The binder, a nanobody, covered a surface of strands, a loop and a neighboring helix on a SnoaL-like domain-containing protein from Actinoplanes, where aromatic side chains lay among charged ones. All structures and outcomes described here were predicted by computation, and none was measured in an experiment.

Target sequence: MPQIPTVENDKETAMATTTIANDFLDTQVRLLQAGDTSALAERYAEDAVFIRFDFEARGRAEIKKMFDGYLTENPEVGDLAGVKITEDLILYQAPERLNGKQYWAVGTLYFENGLVKRQTATFVERS

Starting nanobody: QVQLVESGGGLVQPGGSLRLSCAASGSDISEYAHGWYRQAPGKQRELVAHITSKGFDLYADSVKGRFTISRDNAKNTVYLQMNSLKPEDTAVYYCNESPKLGTISRETLRSGFYSWGQGTQVTVSS

Folding the sequences together gives this model.
Amino acid sequence: MPQIPTVENDKETAMATTTIANDFLDTQVRLLQAGDTSALAERYAEDAVFIRFDFEARGRAEIKKMFDGYLTENPEVGDLAGVKITEDLILYQAPERLNGKQYWAVGTLYFENGLVKRQTATFVERS
Amino acid sequence: QVQLVESGGGLVQPGGSLRLSCAASGSDISEYAHGWYRQAPGKQRELVAHITSKGFDLYADSVKGRFTISRDNAKNTVYLQMNSLKPEDTAVYYCNESPKLGTISRETLRSGFYSWGQGTQVTVSS
Repeated sequence: MPQIPTVENDKETAMATTTIANDFLDTQVRLLQAGDTSALAERYAEDAVFIRFDFEARGRAEIKKMFDGYLTENPEVGDLAGVKITEDLILYQAPERLNGKQYWAVGTLYFENGLVKRQTATFVERS
Repeated sequence: QVQLVESGGGLVQPGGSLRLSCAASGSDISEYAHGWYRQAPGKQRELVAHITSKGFDLYADSVKGRFTISRDNAKNTVYLQMNSLKPEDTAVYYCNESPKLGTISRETLRSGFYSWGQGTQVTVSS
């Protein structure tokens, strides 16, 4: 009788990963809405790197400052328009208003040990 | 057309101070993000300091407590105050300007995302 472990959890793992990713993104939005940039930064690894085309933040202190600056643009994040999820990556797209002007917010998050290790983000003008 | 002109570089002894200026024309600096970068011979260009359009500032670990980025909106100029200079600060210093929050538009796709100055040399030696 075979003793080899099976991959019977693939469906459950995929569903759990999707649920965890959606919960993660919901929590990000709630923390942004509360202005709790310290709590946001704690969701990143101590050596995390977050890049935008105009900003490079390395480590939690710089990432907190990046979020502090972002909040001064009065962001209003809409419902996800797209998401693609793997075990350690989230690709997201959501409509977003920044000081009343419309954008697509697009980015990726790479996870290590339950924390964000790498993130990219960009905002694309909507016509 | 945005143009950035750096000035204020020169030769200084260790422990000395310099203030670099980045005069902008063709843009209102209050609407953009700015960075100071440096490149020593044989090294990659590295971020030194950054200021967001709303005035939030960041620094590389190697310069924290010694360098301060600031700006004067009335003069449309970004500054880098450099104190307690060390030989390892020797480099060409560049400023740049980019859209706030790194927003992408047809304009940035057509003409490039960053505007860069030509650089100013800083040399720290006895």

In the starting design, CDR2 lay against the target's Phe55 and the helical stretch from Glu62 to Glu73. CDR3 reached across the target's loop residues Phe53 and Asp54 to the strand running from Thr122 to Glu125. Each candidate was made from the baseline, meaning the best design up to that point, and was compared with it.

T103G+F113Y, both in CDR3, made predicted affinity fall steeply. The binder's Thr103 had rested against target Tyr103 and Phe123, and its Phe113 against target Phe53. Glycine removed a side chain and probably loosened the loop, while tyrosine added a hydroxyl beside an aromatic contact. The candidate could not be placed reliably on the target, and neither substitution could be singled out.

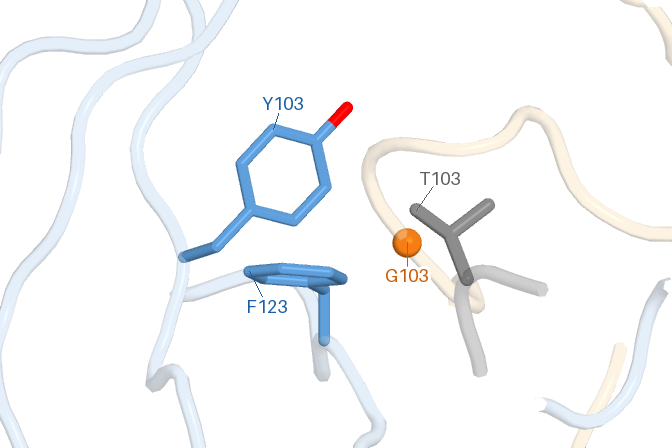
T103G beside target Tyr103 and Phe123, with the old side chain in gray, the new residue in orange and target residues in blue. Dashes in these pictures mark polar contacts in a single prediction; the text counts only contacts that most of the models share.

T52W+T103V ranked better and became the baseline. In CDR2, Thr52 had only grazed the target's Phe55, whereas tryptophan lay against target Arg52, Phe55 and Gly69. In CDR3, Val103 kept the contact with target Tyr103 but lost the one with Phe123. The broad indole ring plausibly filled space between strand and helix, although this pair did not separate its contribution from that of valine.

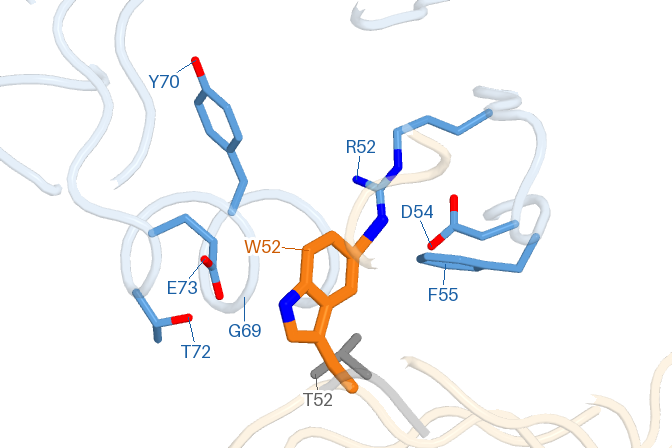
T52W among target Arg52, Asp54, Phe55, Gly69 and nearby helix residues.

W52I+L101G+V103I was computed to be highly unfavorable. It removed the new tryptophan along with the side chain of CDR3 Leu101, which had touched target Tyr70, Glu73, Leu98 and Phe123. No dependable complex emerged. Losing so much nonpolar surface was a likely cause, but the larger isoleucine at binder position 103 could also have contributed.

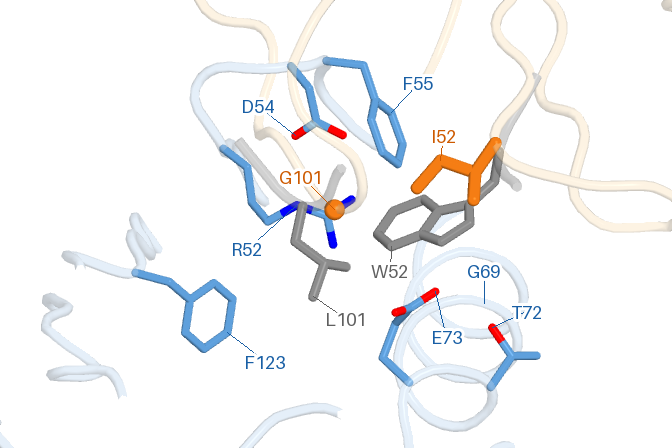
L101G and W52I laid onto the earlier design's pose, near target Arg52, Phe55, Glu73 and Phe123.

For L101Q+G102S, the predicted effect was strongly negative. Besides its side-chain contacts, the binder's Leu101 had made a backbone hydrogen bond to target Arg52, and Gly102 had skimmed target Phe53, Asp54, Thr122 and Phe123. With the new binding geometry uncertain, two explanations stayed open: polar glutamine may have suited a largely nonpolar patch poorly, or serine may have crowded the loop.

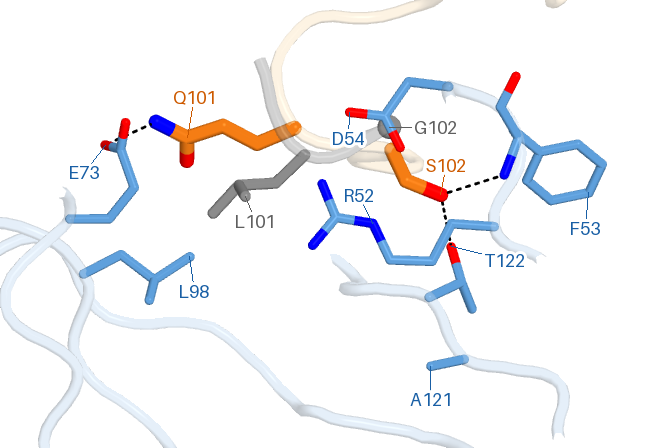
L101Q and G102S with target Arg52, Phe53, Asp54, Glu73, Leu98 and Thr122.

P99L, in CDR3, ranked far worse. The binder's Pro99 had made only marginal contact with target Asp54, yet the leucine variant had no credible bound arrangement. Direct contacts did not explain the loss. Because proline restricts the backbone, it may have held the following residues in a shape that fitted the target.

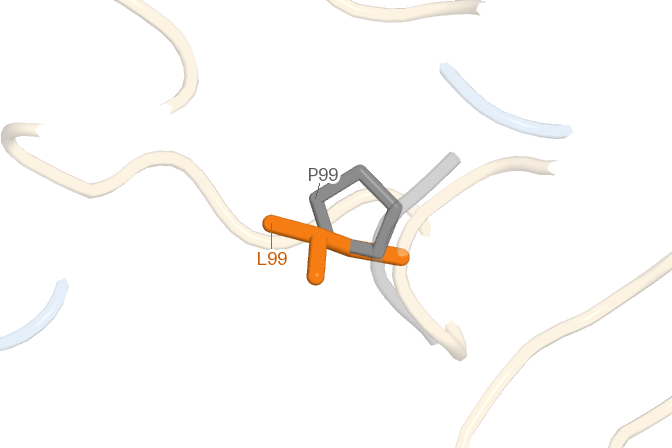
P99L, with no target residue close enough to be drawn.

Predicted affinity fell sharply with W52D+Y114F. Aspartate replaced the binder's indole with a short, negatively charged group near target Asp54. In CDR3, phenylalanine lacked the hydroxyl of Tyr114, which had hydrogen-bonded to the backbone of target Phe53. Lost packing, charge repulsion and the missing bond were all possible causes, and no trustworthy structure was available to distinguish them.

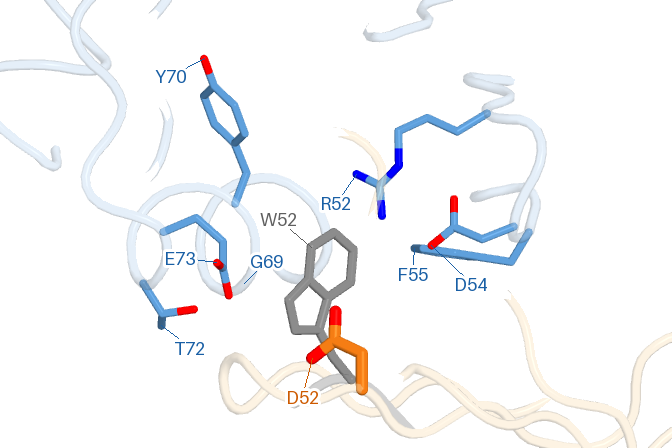
W52D laid onto the earlier design's pose, near target Arg52, Asp54, Phe55 and Gly69.

With L58R, in CDR2, predicted affinity rose, and the substitution was carried forward. Leucine had leaned on target Phe55, Glu62 and Lys65. Arginine formed salt bridges with target Glu56 and Glu62 and a hydrogen bond to the Glu56 backbone, which apparently outweighed its closeness to the target's own Arg58. Elsewhere, the binder's Trp52 gained a hydrogen bond to target Asp54, while binder His50 and Phe56 gave up some packing. A long, positive side chain seemed well matched to this acidic edge.

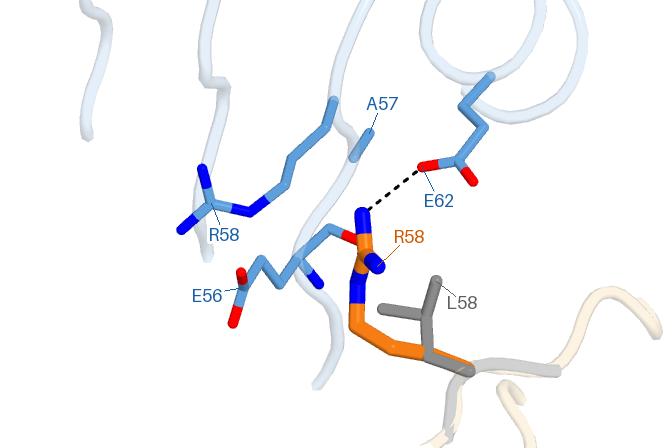
L58R with the old binder laid onto the new pose, beside target Glu56, Ala57, Arg58 and Glu62.

R58G+V103W had a large negative predicted effect. Glycine removed the side chain that had made those salt bridges. Tryptophan put a bulky ring where the binder's Val103 had fitted against target Tyr103, Phe123 and Glu125, and may have been too large for the space. Either change could have explained why no convincing complex was found.

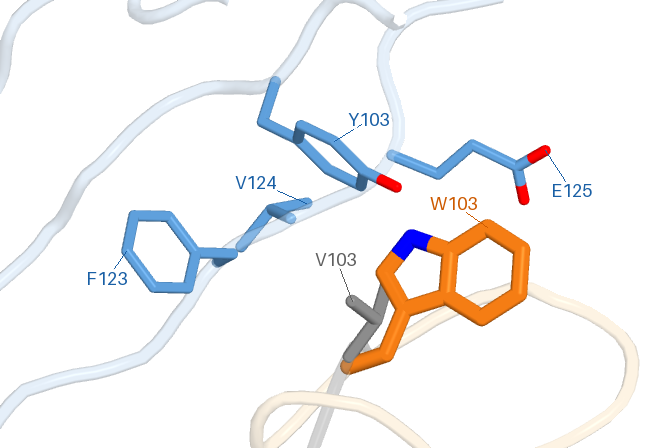
V103W next to target Tyr103, Phe123, Val124 and Glu125.

F113A on its own was computed to be unfavorable. The binder's Phe113 had lain against target Phe53, which alanine scarcely reached. Binder Pro99 and Tyr114 picked up packing against that ring, and Gly102 gained a backbone hydrogen bond to target Thr122, but these seemingly did not make up for the lost aromatic contact.

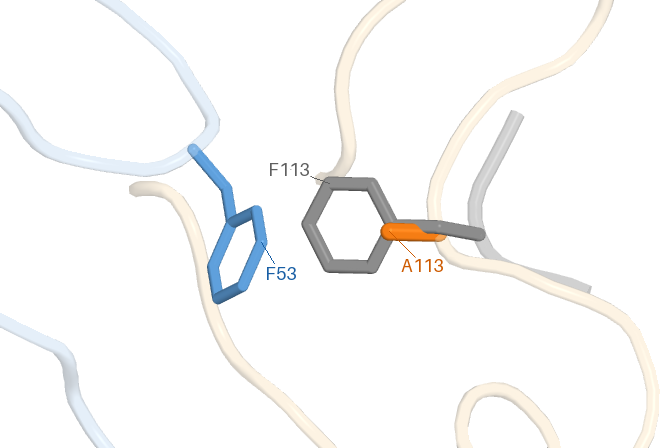
F113A beside target Phe53.

S111R, also in CDR3, ranked worse. Neither serine nor arginine held a lasting contact with the target, so nothing local explained the result. The differences appeared in CDR2, where Trp52 lost its hydrogen bond and packing with target Asp54 while binder His50 and Phe56 gained contacts. The effect may therefore have been indirect.

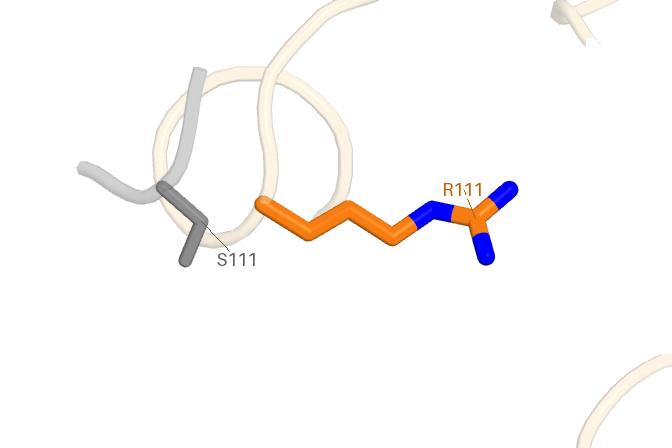
S111R, shown without target residues because none lay near enough.

I104E made predicted affinity fall a long way. In CDR3, Ile104 had touched target Phe53 and Val124 and paired its backbone with target Phe123 and Glu125. Glutamate kept all of this and also touched target Thr122, so its contacts alone did not account for the loss. The likely cost was placing a negative charge against nonpolar side chains and near target Glu125. The binder's Lys54 also lost its hydrogen bond to target Thr72.

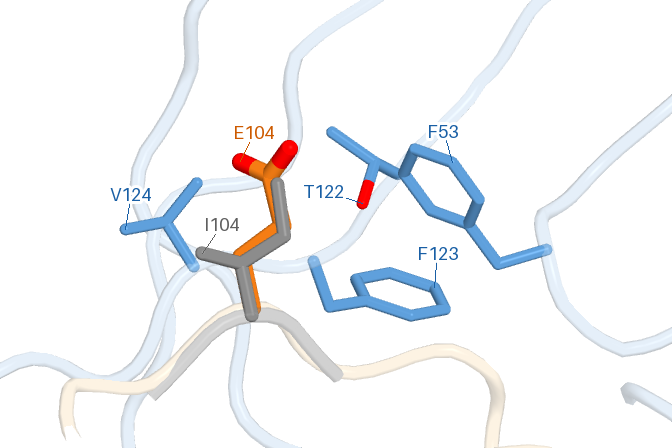
I104E against target Phe53, Thr122, Phe123 and Val124.

W52T+R58L restored two starting residues, and its predicted effect was negative. The binder's Trp52 had touched target Asp54, Phe55, Met66 and Gly69, but threonine reached only Phe55. Binder Leu58 returned to target Phe55, Glu62 and Lys65 without arginine's salt bridges, and binder Lys54 lost its polar links to target Thr72 and Glu73. The result supported keeping tryptophan and arginine together.

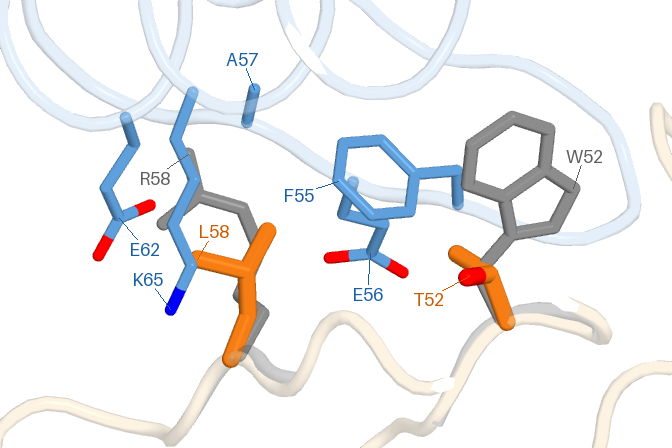
R58L and W52T with the old binder laid onto the new pose, near target Phe55, Glu56, Glu62 and Lys65.

W52L alone ranked far worse. Leucine still touched target Asp54 and Phe55, but it could not donate a hydrogen bond and no longer reached Met66 or Gly69 on the target helix. Binder Lys54 also lost helix contacts. This suggested that tryptophan offered a shape and a polar group that hydrophobicity could not replace. Size was not the whole explanation, since the candidate with the smaller threonine had suffered less.

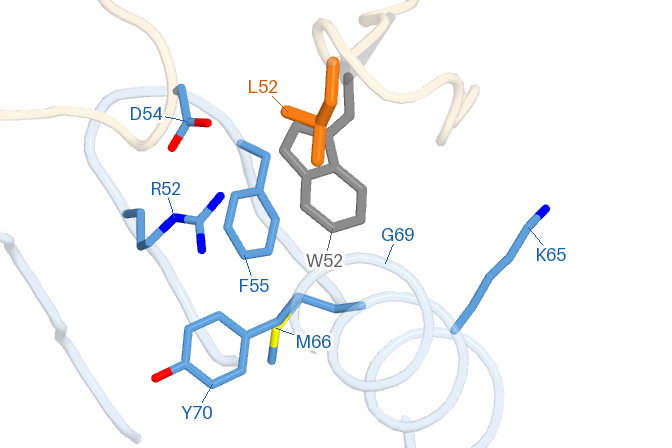
W52L among target Asp54, Phe55, Lys65, Met66 and Gly69.

A33K+G102H was computed to be very unfavorable. In CDR1, Ala33 had sat against target Asp54, and lysine instead hydrogen-bonded to that residue's backbone. In CDR3, histidine pressed on target Phe53 and Asp54, which glycine had only brushed, and made a backbone hydrogen bond to Asp54. However, the nanobody shifted, and its Trp52 lost the Asp54 hydrogen bond and the contacts with target Met66 and Gly69. The added bulk apparently gained local contacts at the expense of the wider fit.

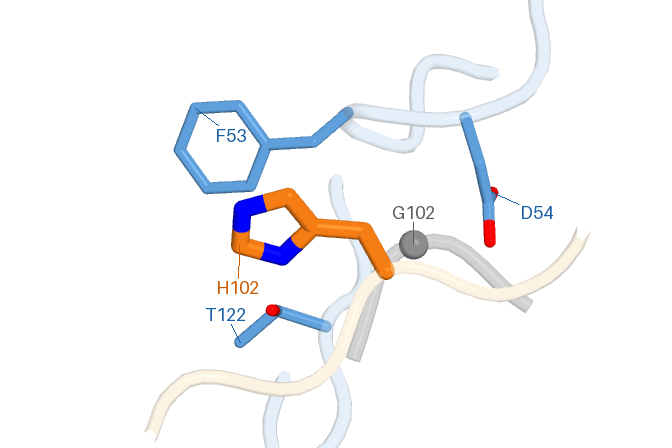
G102H beside target Phe53, Asp54 and Thr122.

With K54R+R58K+G102F, predicted affinity fell greatly. The binder's Lys54 had formed a hydrogen bond with target Thr72 and a salt bridge with Glu73, while its Arg58 had engaged target Glu56 and Glu62. Both swaps preserved charge but altered reach and bonding geometry, and phenylalanine may have crowded the spot occupied by binder Gly102. No reliable placement was obtained, leaving each substitution's share unknown.

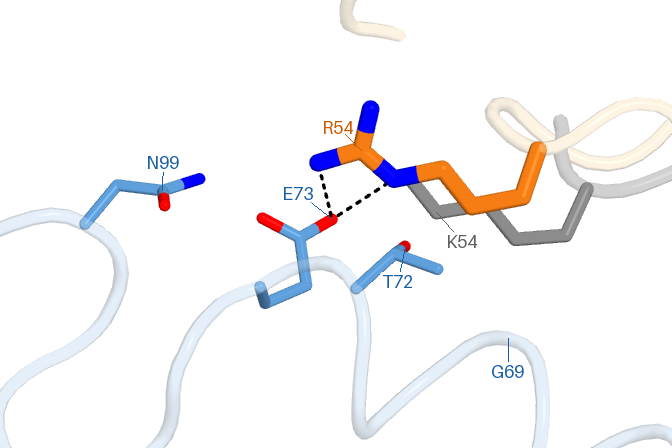
K54R with target Gly69, Thr72, Glu73 and Asn99.

The predicted effect of W52I+L101D was severely negative. The binder's Trp52 had spanned the target's loop and helix, and its Leu101 had met target Glu73 and Leu98. In the candidate the nanobody moved, putting Ile52 against target Asp23 and Asp26 and leaving Asp101 in faint contact with target Asp23, Phe24, Thr27 and Arg43. An acid facing target Glu73, combined with the loss of the indole, probably made the original site a poor match.

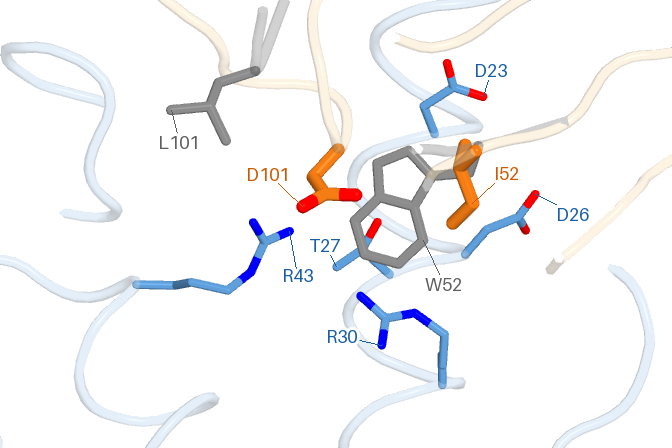
W52I and L101D with the old binder laid onto the new pose, near target Asp23, Asp26, Thr27, Arg30 and Arg43.

Y32K+L101F+F113A was computed to be favorable, and all three substitutions were kept. Binder Phe101 retained leucine's contacts with target Glu73 and Leu98 and added Tyr103 and Phe123, plausibly because its ring suited these aromatic neighbors. Position 32 in CDR1 had no persistent contact before or after. Binder Ala113 still touched target Phe53, now joined by Tyr114, and binder Lys100 gained a salt bridge with target Glu73. Since F113A alone had been unfavorable, L101F was the most plausible source of the gain, but no candidate isolated it.

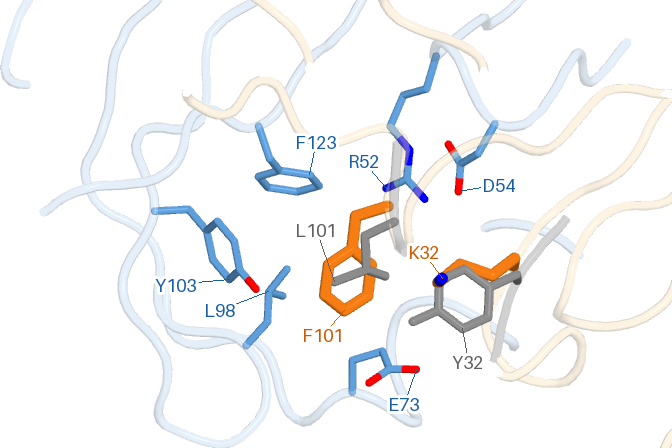
L101F and Y32K with target Glu73, Leu98, Tyr103 and Phe123.

That candidate was the best design overall. It carried Y32K+T52W+L58R+L101F+T103V+F113A, ranked far better than the starting nanobody and had a confidently predicted interface.

Final nanobody: QVQLVESGGGLVQPGGSLRLSCAASGSDISEKAHGWYRQAPGKQRELVAHIWSKGFDRYADSVKGRFTISRDNAKNTVYLQMNSLKPEDTAVYYCNESPKFGVISRETLRSGAYSWGQGTQVTVSS

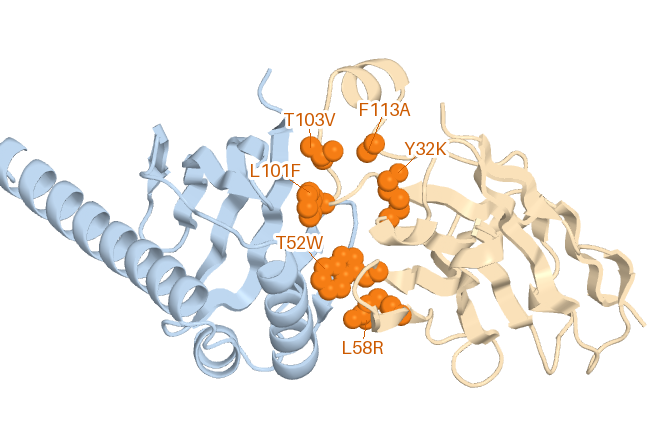
The whole final complex, with the target in pale blue, the binder in pale orange and the side chains that differ from the start as orange spheres.

Against this target, the predictions favored an interface carried by CDR2 and CDR3. In CDR2 they preferred tryptophan at position 52, which reached from target Phe55 to the helix and hydrogen-bonded to Asp54, and arginine at 58, facing target Glu56 and Glu62. Binder Lys54 supplied a further positive charge opposite target Glu73. In CDR3 the best-ranked arrangement had a large nonpolar residue at 101, a compact one at 103, and isoleucine at 104, with its backbone paired to the target strand. Binder Tyr114 bonded to the backbone of target Phe53, and Pro99 appeared to support the shape of CDR3.

The predictions disfavored leucine at binder positions 52 and 99, an acid at 104 and arginine at 111, and alanine at 113 was tolerated only in combination. Candidates with glycine or a polar residue at 101, any side chain at 102, or glycine or tryptophan at 103 also ranked far worse, although each of those changes came with other substitutions.